Mutations in a nanobody designed against SepF

The starting design was a 113-residue nanobody modelled against a helix and neighbouring strands of SepF, a cell division protein from Candidatus Aenigmatarchaeota archaeon. All structures and binding effects described here came from computation, not measurement.

Target sequence: MGIFDVFKGKKSSEDSVEFPEEEKTKERMHIRIESIGGLGDVERVASYVKQGNIILIKVKDLQKNDVGLFQTCLQKMKRLTTQFNWDMVALPEGYVLVTPSFARIERPEE

Starting nanobody: DVQLVESGGGLVQPGGSLRLSCAASESGYFDGMMAWYRQGPGEQRELVAVIYSDGGGSYADSVKGRFTISRDNAKNMVYLLMSNLRPEDTAVYYCNRILDDPWGQGTQVTVSS

Predicted structure:
Amino acid sequence: MGIFDVFKGKKSSEDSVEFPEEEKTKERMHIRIESIGGLGDVERVASYVKQGNIILIKVKDLQKNDVGLFQTCLQKMKRLTTQFNWDMVALPEGYVLVTPSFARIERPEE
Amino acid sequence: DVQLVESGGGLVQPGGSLRLSCAASESGYFDGMMAWYRQGPGEQRELVAVIYSDGGGSYADSVKGRFTISRDNAKNMVYLLMSNLRPEDTAVYYCNRILDDPWGQGTQVTVSS
């Protein structure tokens, strides 16, 4: 069992996958979990979405602390979503999911 | 496809109370996070109250201590109890889920002596 066998991409059918992580991170879409407390955080989250990341935003603390600022942040996010053809949905328990233009959020039945 | 119908508005004197109601055409629509908004003439719609799945609520500073949001899931209704009303509370009030479209027609609240 040598290092050579590990790097040959010998795949496991189980939880013993031996992929080099650094090589895979360049190909992978990232999902980021973020909190926002103000407009500066909205700009930071937007930059992540522009880079191709999916962002799960915890907004419950902002909602509880400052409903007005929460609305301002959401309005800015909604404008950006329209501008860049992103997708955005509010989830239960105070989360918002934002996806870049190549990913669509499939909503539950309504 | 969901129809939102706000009701319970009216003309009231300063210091008075009103209870607004919000009905949705589909059951289960209000199981998540719901909100009341208001819009004065020429102004943007302002978020005034949010109710969470667990029944807790959050409020804009301008209405905190005077307004209470609540929900009756069995009746598929969301309410806004407004007390100690002031002239600056005059607006059309709307309910909706956070980040959702479309909007109902709203219900007019007018606070005037």
């Amino acid at each position: 069992m040598g290092i050579f066998d590990v790097f040959k991409g010998k795949k496991s059918s189980e939880d013993s996958v031996e992929f080099p992580e650094e090589e895979k991170t360049k190909e992978r879409m990232h999902i980021r979990i973020e909190s926002i407390g103000g407009l500066g955080d909205v700009e930071r989250v937007a930059s992540y979405v522009k880079q191709g990341n999916i962002i799960l935003i915890k907004v419950k603390d902002l909602q509880k602390n400052d409903v007005g600022l929460f609305q301002t942040c959401l309005q800015k996010m909604k404008r950006l979503t329209t501008q860049f053809n992103w997708d955005m949905v509010a989830l239960p328990e105070g989360y918002v999911l934002v996806t870049p233009s190549f990913a669509r959020i499939e909503r539950p039945e309504e | 496809d969901v129809q939102l119908v706000e009701s319970g508005g009216g003309l009231v004197q300063p210091g008075g109370s009103l209870r607004l109601s919000c009905a949705a055409s589909e059951s289960g629509y209000f199981d998540g996070m719901m909100a009341w908004y208001r819009q004065g003439p020429g102004e943007q719609r302002e978020l005034v109250a949010v109710i969470y799945s667990d029944g807790g609520g959050s409020y804009a500073d301008s209405v905190k201590g005077r307004f209470t949001i609540s929900r009756d899931n069995a009746k598929n209704m969301v309410y806004l109890l407004m007390s100690n009303l002031r002239p600056e509370d005059t607006a059309v009030y709307y309910c909706n889920r956070i980040l959702d479209d479309p909007w109902g027609q709203g219900t007019q609240v007018t606070v005037s002596s």

Numbering ran sequentially along each chain, without an antibody scheme. In the binder's CDR3, Ile98 and Leu99 covered a hydrophobic patch that included SepF's Phe70, Leu74, Met88 and Ala90, while framework Leu47 lay against the target helix. Tyr52 in CDR2 rested by SepF's Gln63, and Met33 in CDR1 by its Gly94. The binder's Asp54, Arg97 and Asp101 formed salt bridges with SepF's Lys60, Glu110 and Lys78, respectively. This design was the first baseline, meaning the best design so far, from which each variant was made and against which it was judged.

Variant 1. Leucine went in place of Ile98 and tyrosine in place of Asp101, both in CDR3. The isoleucine had touched SepF's Phe70 and Ala90, and the aspartate had paired with its Lys78. In a word, predicted binding was worse, and by a wide margin. No reliable pose emerged. Tyrosine could not keep the salt bridge, which may have mattered, but the two mutations were not separated.

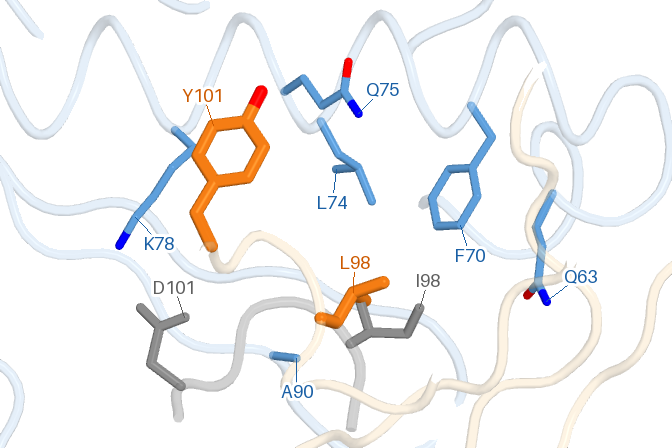
Leucine in place of Ile98 and tyrosine in place of Asp101 near SepF's Phe70, Lys78 and Ala90, with old side chains gray, new ones orange and target residues blue. Only one of the repeated predictions is pictured each time, with dashes for its possible hydrogen bonds; the text goes by what most predictions agree on, which may be fewer bonds.

Variant 2. CDR2 took glutamine in place of Tyr52, which had rested on SepF's Lys60, Gln63 and Lys64, and lysine in place of Tyr59, which had grazed its Val67. The nanobody was now predicted to bind more readily, and this became the baseline. Gln52 stayed against the target's Lys60 and hydrogen-bonded to its Gln63 and Gly94 backbone, while the binder's Val50 and Ser58 also gained contacts with Gln63. Lys59 remained peripheral. The added polar contacts plausibly helped, though neither mutation could be credited alone.

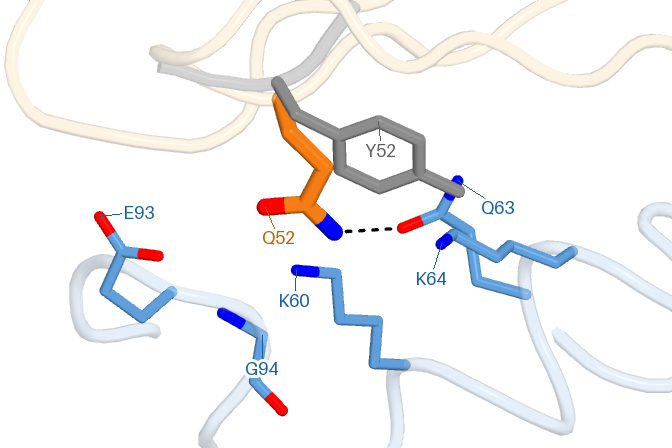
Glutamine in place of Tyr52, with SepF's Lys60, Gln63 and Gly94.

Variant 3. The mutations were isoleucine in place of Val50 and glutamine in place of Ser58, both in CDR2. The valine had touched SepF's Gln63 and Phe70, and the serine had hydrogen-bonded to that glutamine's side chain and backbone. Relative to the baseline, modelled binding deteriorated. Ile50 kept the same partners, but Gln58 lay against the target's Gln63 and Lys64 without those hydrogen bonds, and the binder's Asp54 lost its salt bridge. The larger residues may have disturbed the polar fit of CDR2.

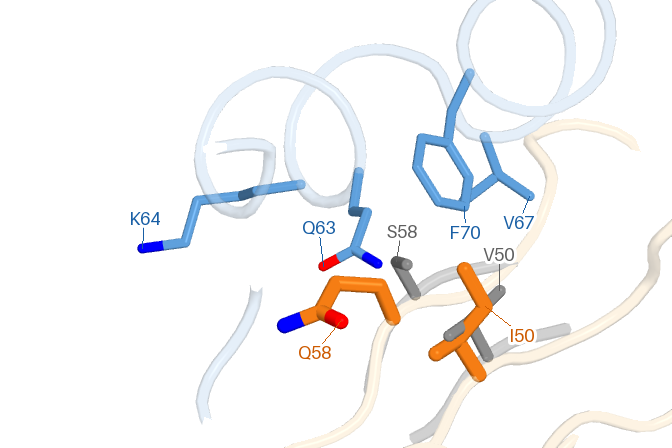
Isoleucine in place of Val50 and glutamine in place of Ser58, with SepF's Gln63, Lys64 and Phe70.

Variant 4. Proline went in place of Val50, the CDR2 residue against SepF's Gln63 and Phe70. The predicted grip on the target loosened sharply, and the nanobody could not be placed with confidence. Proline lacks a backbone amide hydrogen and restricts the chain, so it probably distorted the strand supporting CDR2.

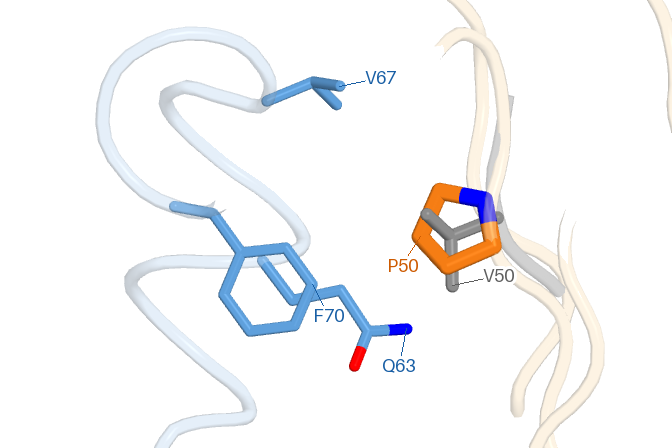
Proline in place of Val50, with SepF's Gln63, Val67 and Phe70.

Variant 5. This carried phenylalanine in place of Gly32 in CDR1 and tryptophan in place of Ser58 in CDR2. The glycine had just reached SepF's Pro92, and the serine had hydrogen-bonded to its Gln63. In short, the prediction was much worse. There was no dependable complex to inspect, but either large ring could have crowded a site that had held a very small residue.

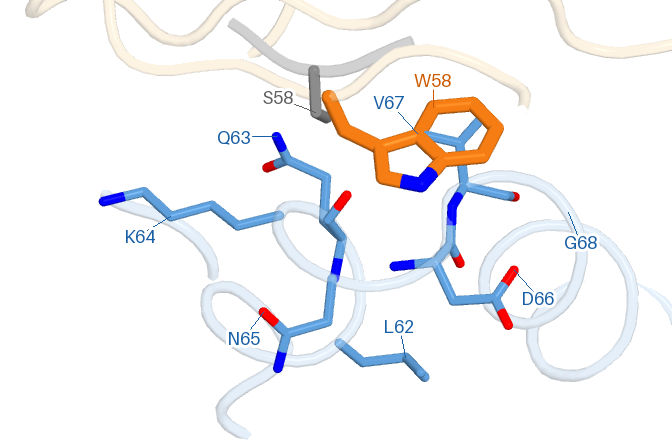
Tryptophan in place of Ser58, laid onto the baseline pose near SepF's Gln63, Lys64 and Val67.

Variant 6. CDR3 took aspartate in place of Leu99, which had nestled among SepF's Leu74, Met88, Ala90 and Val96. The nanobody was now expected to bind far less readily, and no convincing arrangement was found. Burying a carboxylate among these nonpolar side chains would likely have stripped it of water with little in return.

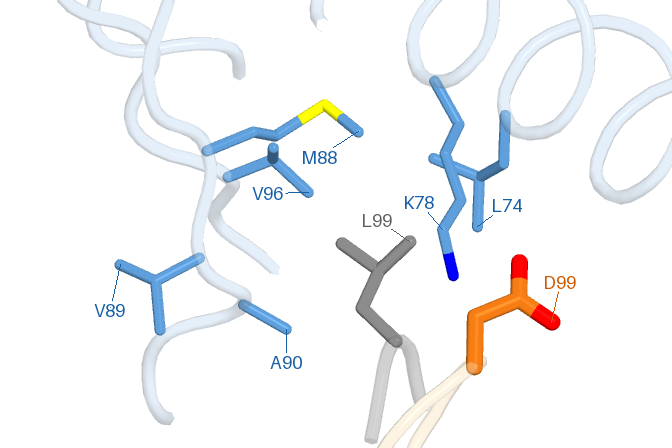
Aspartate in place of Leu99, laid onto the baseline pose near SepF's Leu74, Met88, Ala90 and Val96.

Variant 7. Alanine went in place of Val50, shortening the CDR2 side chain that had met SepF's Gln63 and Phe70. Against the baseline, computed binding declined. Ala50 still touched Gln63 and made a backbone hydrogen bond to it, but no longer reached Phe70. The binder's Met33 exchanged its contact with the target's Gly94 for one with Phe70. Valine seemed to fill this space better.

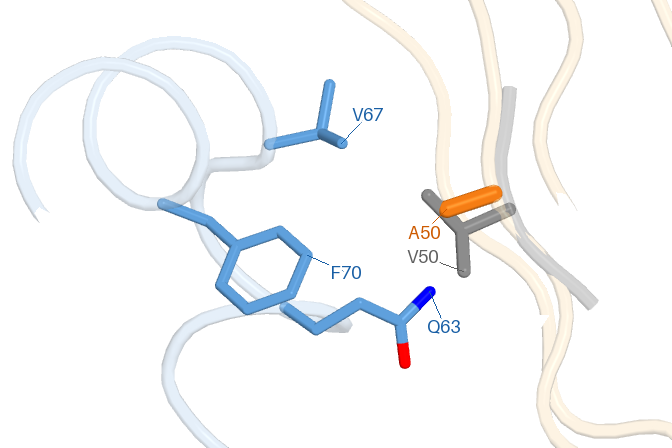
Alanine in place of Val50, with SepF's Gln63, Val67 and Phe70.

Variant 8. The mutation was asparagine in place of Asp31, a CDR1 residue that had only brushed SepF's Pro92. The modelled grip neither tightened nor loosened appreciably, and the baseline was kept. Asn31 made the same faint contact, suggesting that the negative charge here contributed little.

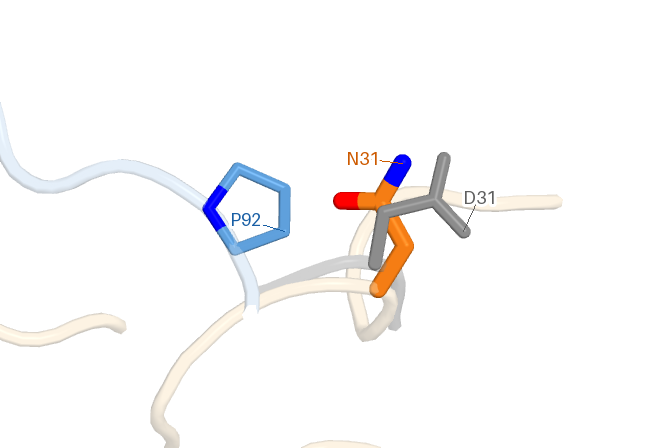
Asparagine in place of Asp31, with SepF's Pro92.

Variant 9. CDR1 took proline in place of Met33, which had leaned on SepF's Val59 and Gly94. Put briefly, predicted binding was far worse. No trustworthy pose resulted. Proline removed a long nonpolar side chain and constrained the backbone, and either change could have been responsible.

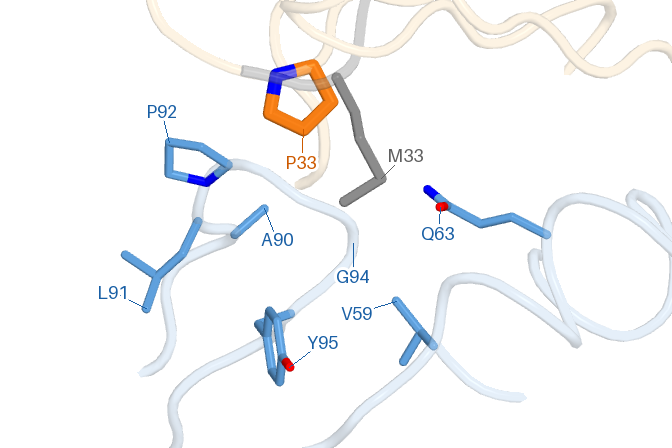
Proline in place of Met33, with SepF's Val59, Ala90 and Gly94.

Variant 10. Tyrosine returned in place of Lys59 in CDR2, alongside phenylalanine in place of Leu99 in CDR3. The lysine had skimmed SepF's Val67, and the leucine had contacted its Leu74, Met88, Ala90 and Val96. This nanobody was predicted to bind less readily. Tyr59 stayed marginal, Phe99 retained only the target's Leu74 and Met88, and the binder's Asp101 lost its salt bridge. The ring may have fitted the patch less well than leucine.

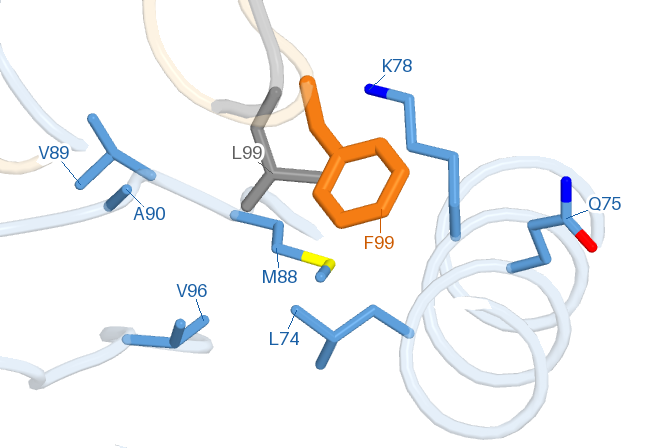
Phenylalanine in place of Leu99, with SepF's Leu74, Lys78, Met88 and Ala90.

Variant 11. Arginine in place of the binder's Lys59, at the fringe of SepF's Val67, accompanied phenylalanine in place of Leu99 on the hydrophobic patch. Relative to the baseline, predicted binding deteriorated. Arg59 hardly engaged the target, while Phe99 kept all of leucine's partners and added a backbone hydrogen bond to SepF's Lys78. These contacts did not explain the decline.

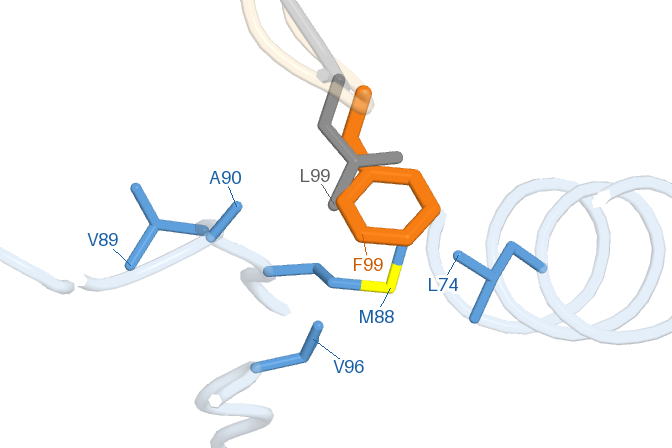
Phenylalanine in place of Leu99, with SepF's Leu74, Met88, Ala90 and Val96.

Variant 12. CDR2 took tyrosine back in place of Gln52 and alanine in place of Ser58. Both old residues had hydrogen-bonded to SepF's Gln63, and Gln52 also to its Gly94 backbone. The computed grip tightened, and this became the baseline. Tyr52 lay against the target's Lys60, Gln63 and Gly94 and hydrogen-bonded to Gln63, while Ala58 fitted against Gln63 and Lys64. The binder's Ser53 also settled onto SepF's Pro92. Closer packing may have outweighed the lost hydrogen bonds, but the credit belonged to the pair.

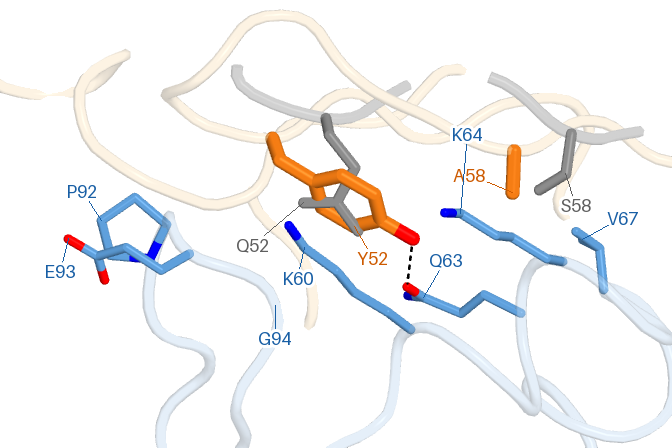
Tyrosine in place of Gln52 and alanine in place of Ser58, with SepF's Lys60, Gln63, Lys64 and Gly94.

Variant 13. Isoleucine went in place of Tyr52, the CDR2 residue spanning SepF's Lys60, Gln63 and Gly94. The prediction, in short, was much worse, with no credible placement on the target. Isoleucine lacked the reach and side-chain hydrogen bonding of both tyrosine and glutamine, which probably accounted for the loss.

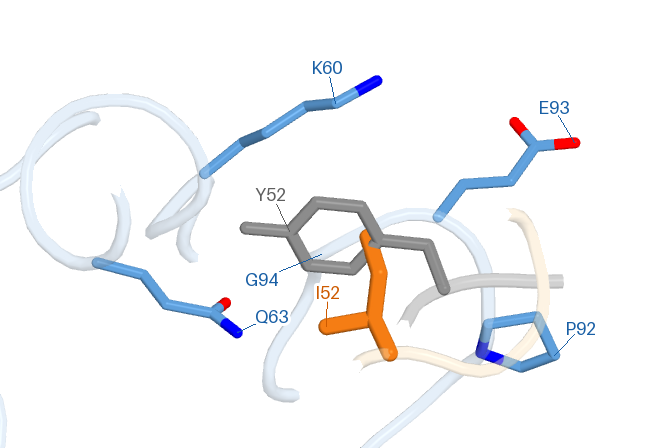
Isoleucine in place of Tyr52, with SepF's Lys60, Gln63 and Gly94.

Variant 14. The mutation was tyrosine in place of Asp31 in CDR1, until then in only glancing contact with SepF's Pro92. The nanobody was now predicted to bind far more readily, and this became the baseline. Tyr31 lay against the target's Arg107 and Pro108, and the binder's Met33 gained a backbone-to-backbone hydrogen bond with SepF's Ala90. Since removing the charge with asparagine had changed little, the gain probably came from the ring reaching new surface and steadying CDR1.

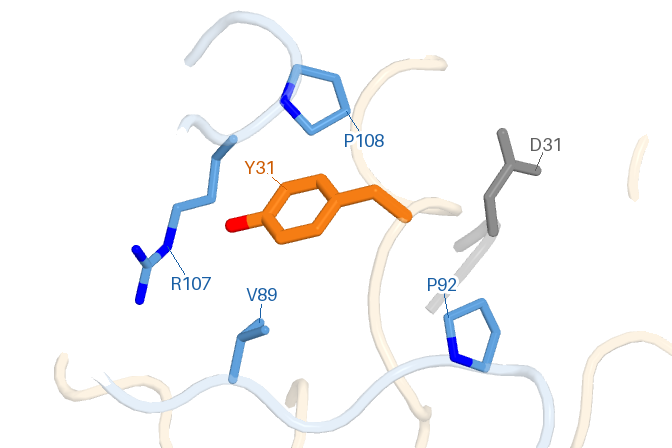
Tyrosine in place of Asp31, with SepF's Pro92, Arg107 and Pro108.

Variant 15. This combined serine in place of Gly32 in CDR1 with phenylalanine in place of Leu99 in CDR3. The glycine had grazed SepF's Ala90 and Pro92, and the leucine had touched its Leu74, Met88, Val89 and Ala90. Against the baseline, modelled binding weakened. Ser32 made only faint contacts, while Phe99 traded the target's Val89 for Val96 and made a backbone hydrogen bond to its Lys78. Every variant containing Phe99 had fared worse, which cast suspicion on the ring, although it was never tested alone.

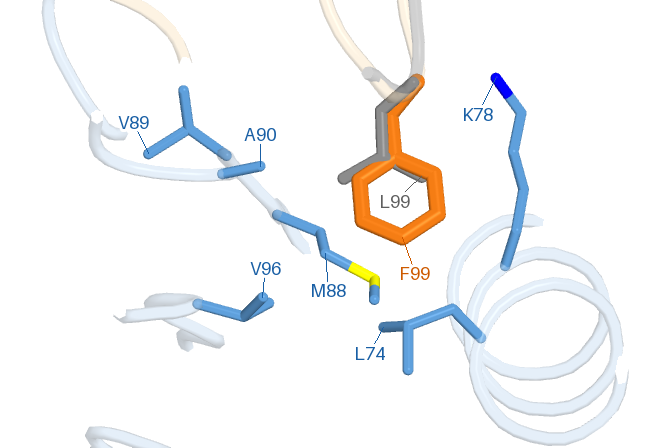
Phenylalanine in place of Leu99, with SepF's Leu74, Lys78, Val89 and Val96.

Variant 16. Aspartate went in place of Gly32 in CDR1 and alanine in place of Ser53 in CDR2. The glycine had lightly touched SepF's Ala90 and Pro92, and the serine had hydrogen-bonded to that proline's backbone through both its own backbone and its hydroxyl. The predicted grip loosened greatly. Asp32 pressed against Pro92, Ala53 held no lasting contact, and the binder's Met33 and Tyr31 lost SepF's Ala90 and Pro108, respectively. Added bulk and charge, the missing hydroxyl, or both may have unseated this edge.

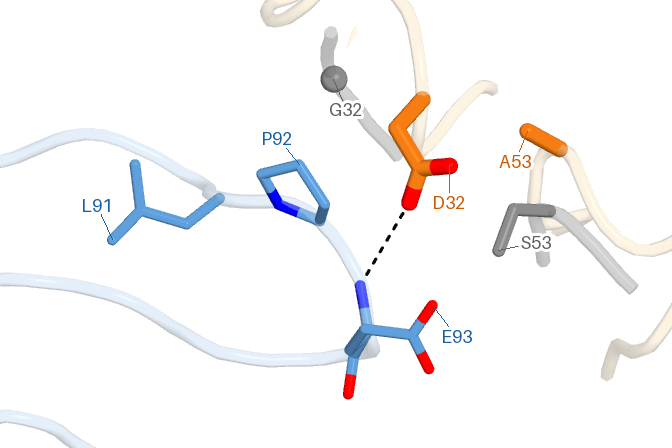
Aspartate in place of Gly32 and alanine in place of Ser53, with the old binder laid onto the new pose near SepF's Leu91, Pro92 and Glu93.

Variant 17. CDR2 took isoleucine in place of Tyr52 and threonine in place of Ala58. The tyrosine had engaged SepF's Lys60, Gln63 and Gly94, and the alanine its Gln63 and Lys64. Summed up, computed binding was far worse. Thr58 gained a hydrogen bond to Gln63, but Ile52 scarcely reached the target, and the binder's Met33 and Ser53 lost their hydrogen bonds to SepF's backbone. Isoleucine was the likelier cause, given its earlier result alone.

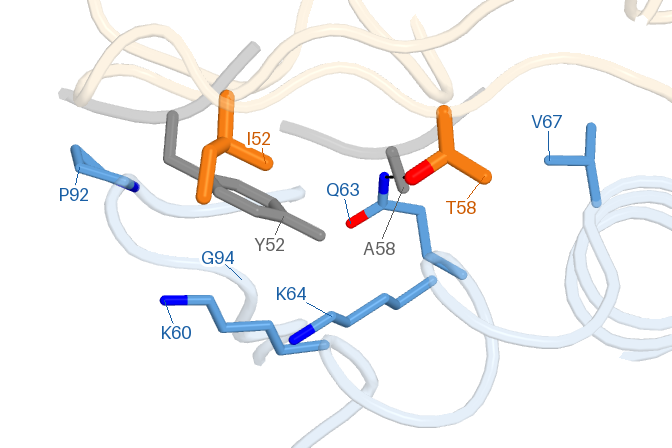
Isoleucine in place of Tyr52 and threonine in place of Ala58, with SepF's Lys60, Gln63, Lys64 and Val67.

Variant 18. Serine in place of Gly32, near SepF's Ala90 and Pro92, came with leucine in place of Tyr52, which had covered its Lys60, Gln63 and Gly94. The nanobody was expected to bind much less readily. The pose shifted, and Leu52 kept only the target's Lys60. Ser32 hydrogen-bonded to the backbone of SepF's Leu91, but the binder's Met33 and Ser53 lost their backbone pairings and Tyr31 left the target's Pro108. This was consistent with aliphatic residues suiting position 52 poorly, though serine may have contributed.

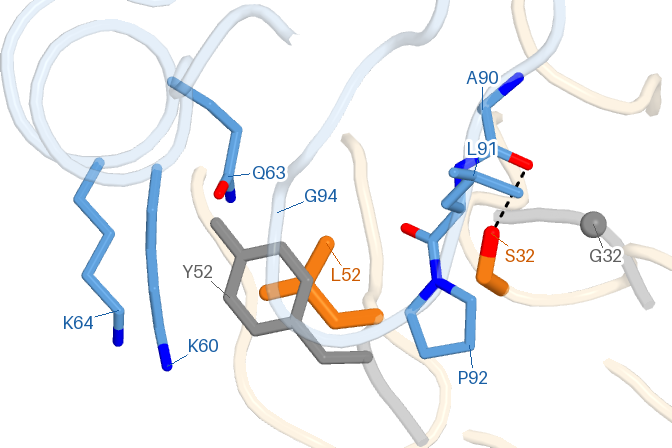
Leucine in place of Tyr52 and serine in place of Gly32, with SepF's Lys60, Gln63, Leu91 and Pro92.

The best design was variant 14, which had a confidently modelled interface and was predicted to bind far better than the start. It carried tyrosine in place of Asp31, alanine in place of Ser58 and lysine in place of Tyr59.

Final nanobody: DVQLVESGGGLVQPGGSLRLSCAASESGYFYGMMAWYRQGPGEQRELVAVIYSDGGGAKADSVKGRFTISRDNAKNMVYLLMSNLRPEDTAVYYCNRILDDPWGQGTQVTVSS

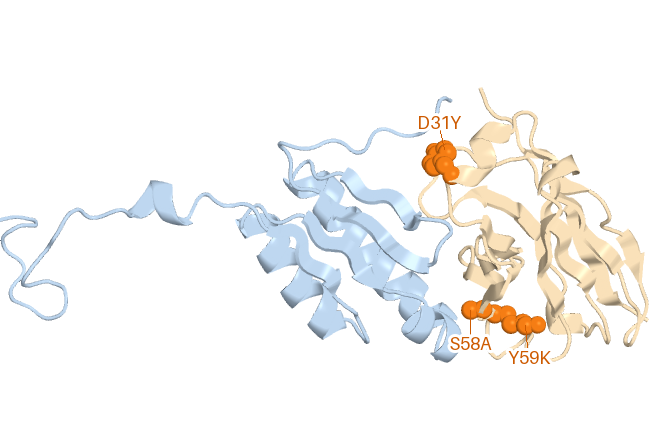
The whole final complex, with SepF pale blue, the nanobody pale orange and side chains that differ from the start as orange spheres.

The predictions favored a binder that covered SepF's hydrophobic patch with leucine at position 99 and reached its Arg107 and Pro108 with tyrosine at 31. Beside the target's Gln63, they favored a long side chain capable of hydrogen bonding at 52, best as tyrosine paired with a small alanine at 58, and valine at 50. The binder's Met33 and Ser53 held the target backbone at Ala90 and Pro92, and its Asp54 and Asp101 matched SepF's Lys60 and Lys78. The binder's Leu47 and Ile98 added nonpolar contact, though neither was probed alone, and its position 59 stayed peripheral.

The predictions disfavored proline at binder positions 33 and 50, a negative charge at 99, isoleucine at 52 and alanine at 50. On the weaker evidence of paired mutations, they also argued against phenylalanine at 99, leucine at 52, large residues at 58, and replacing Gly32, Ser53 or Asp101.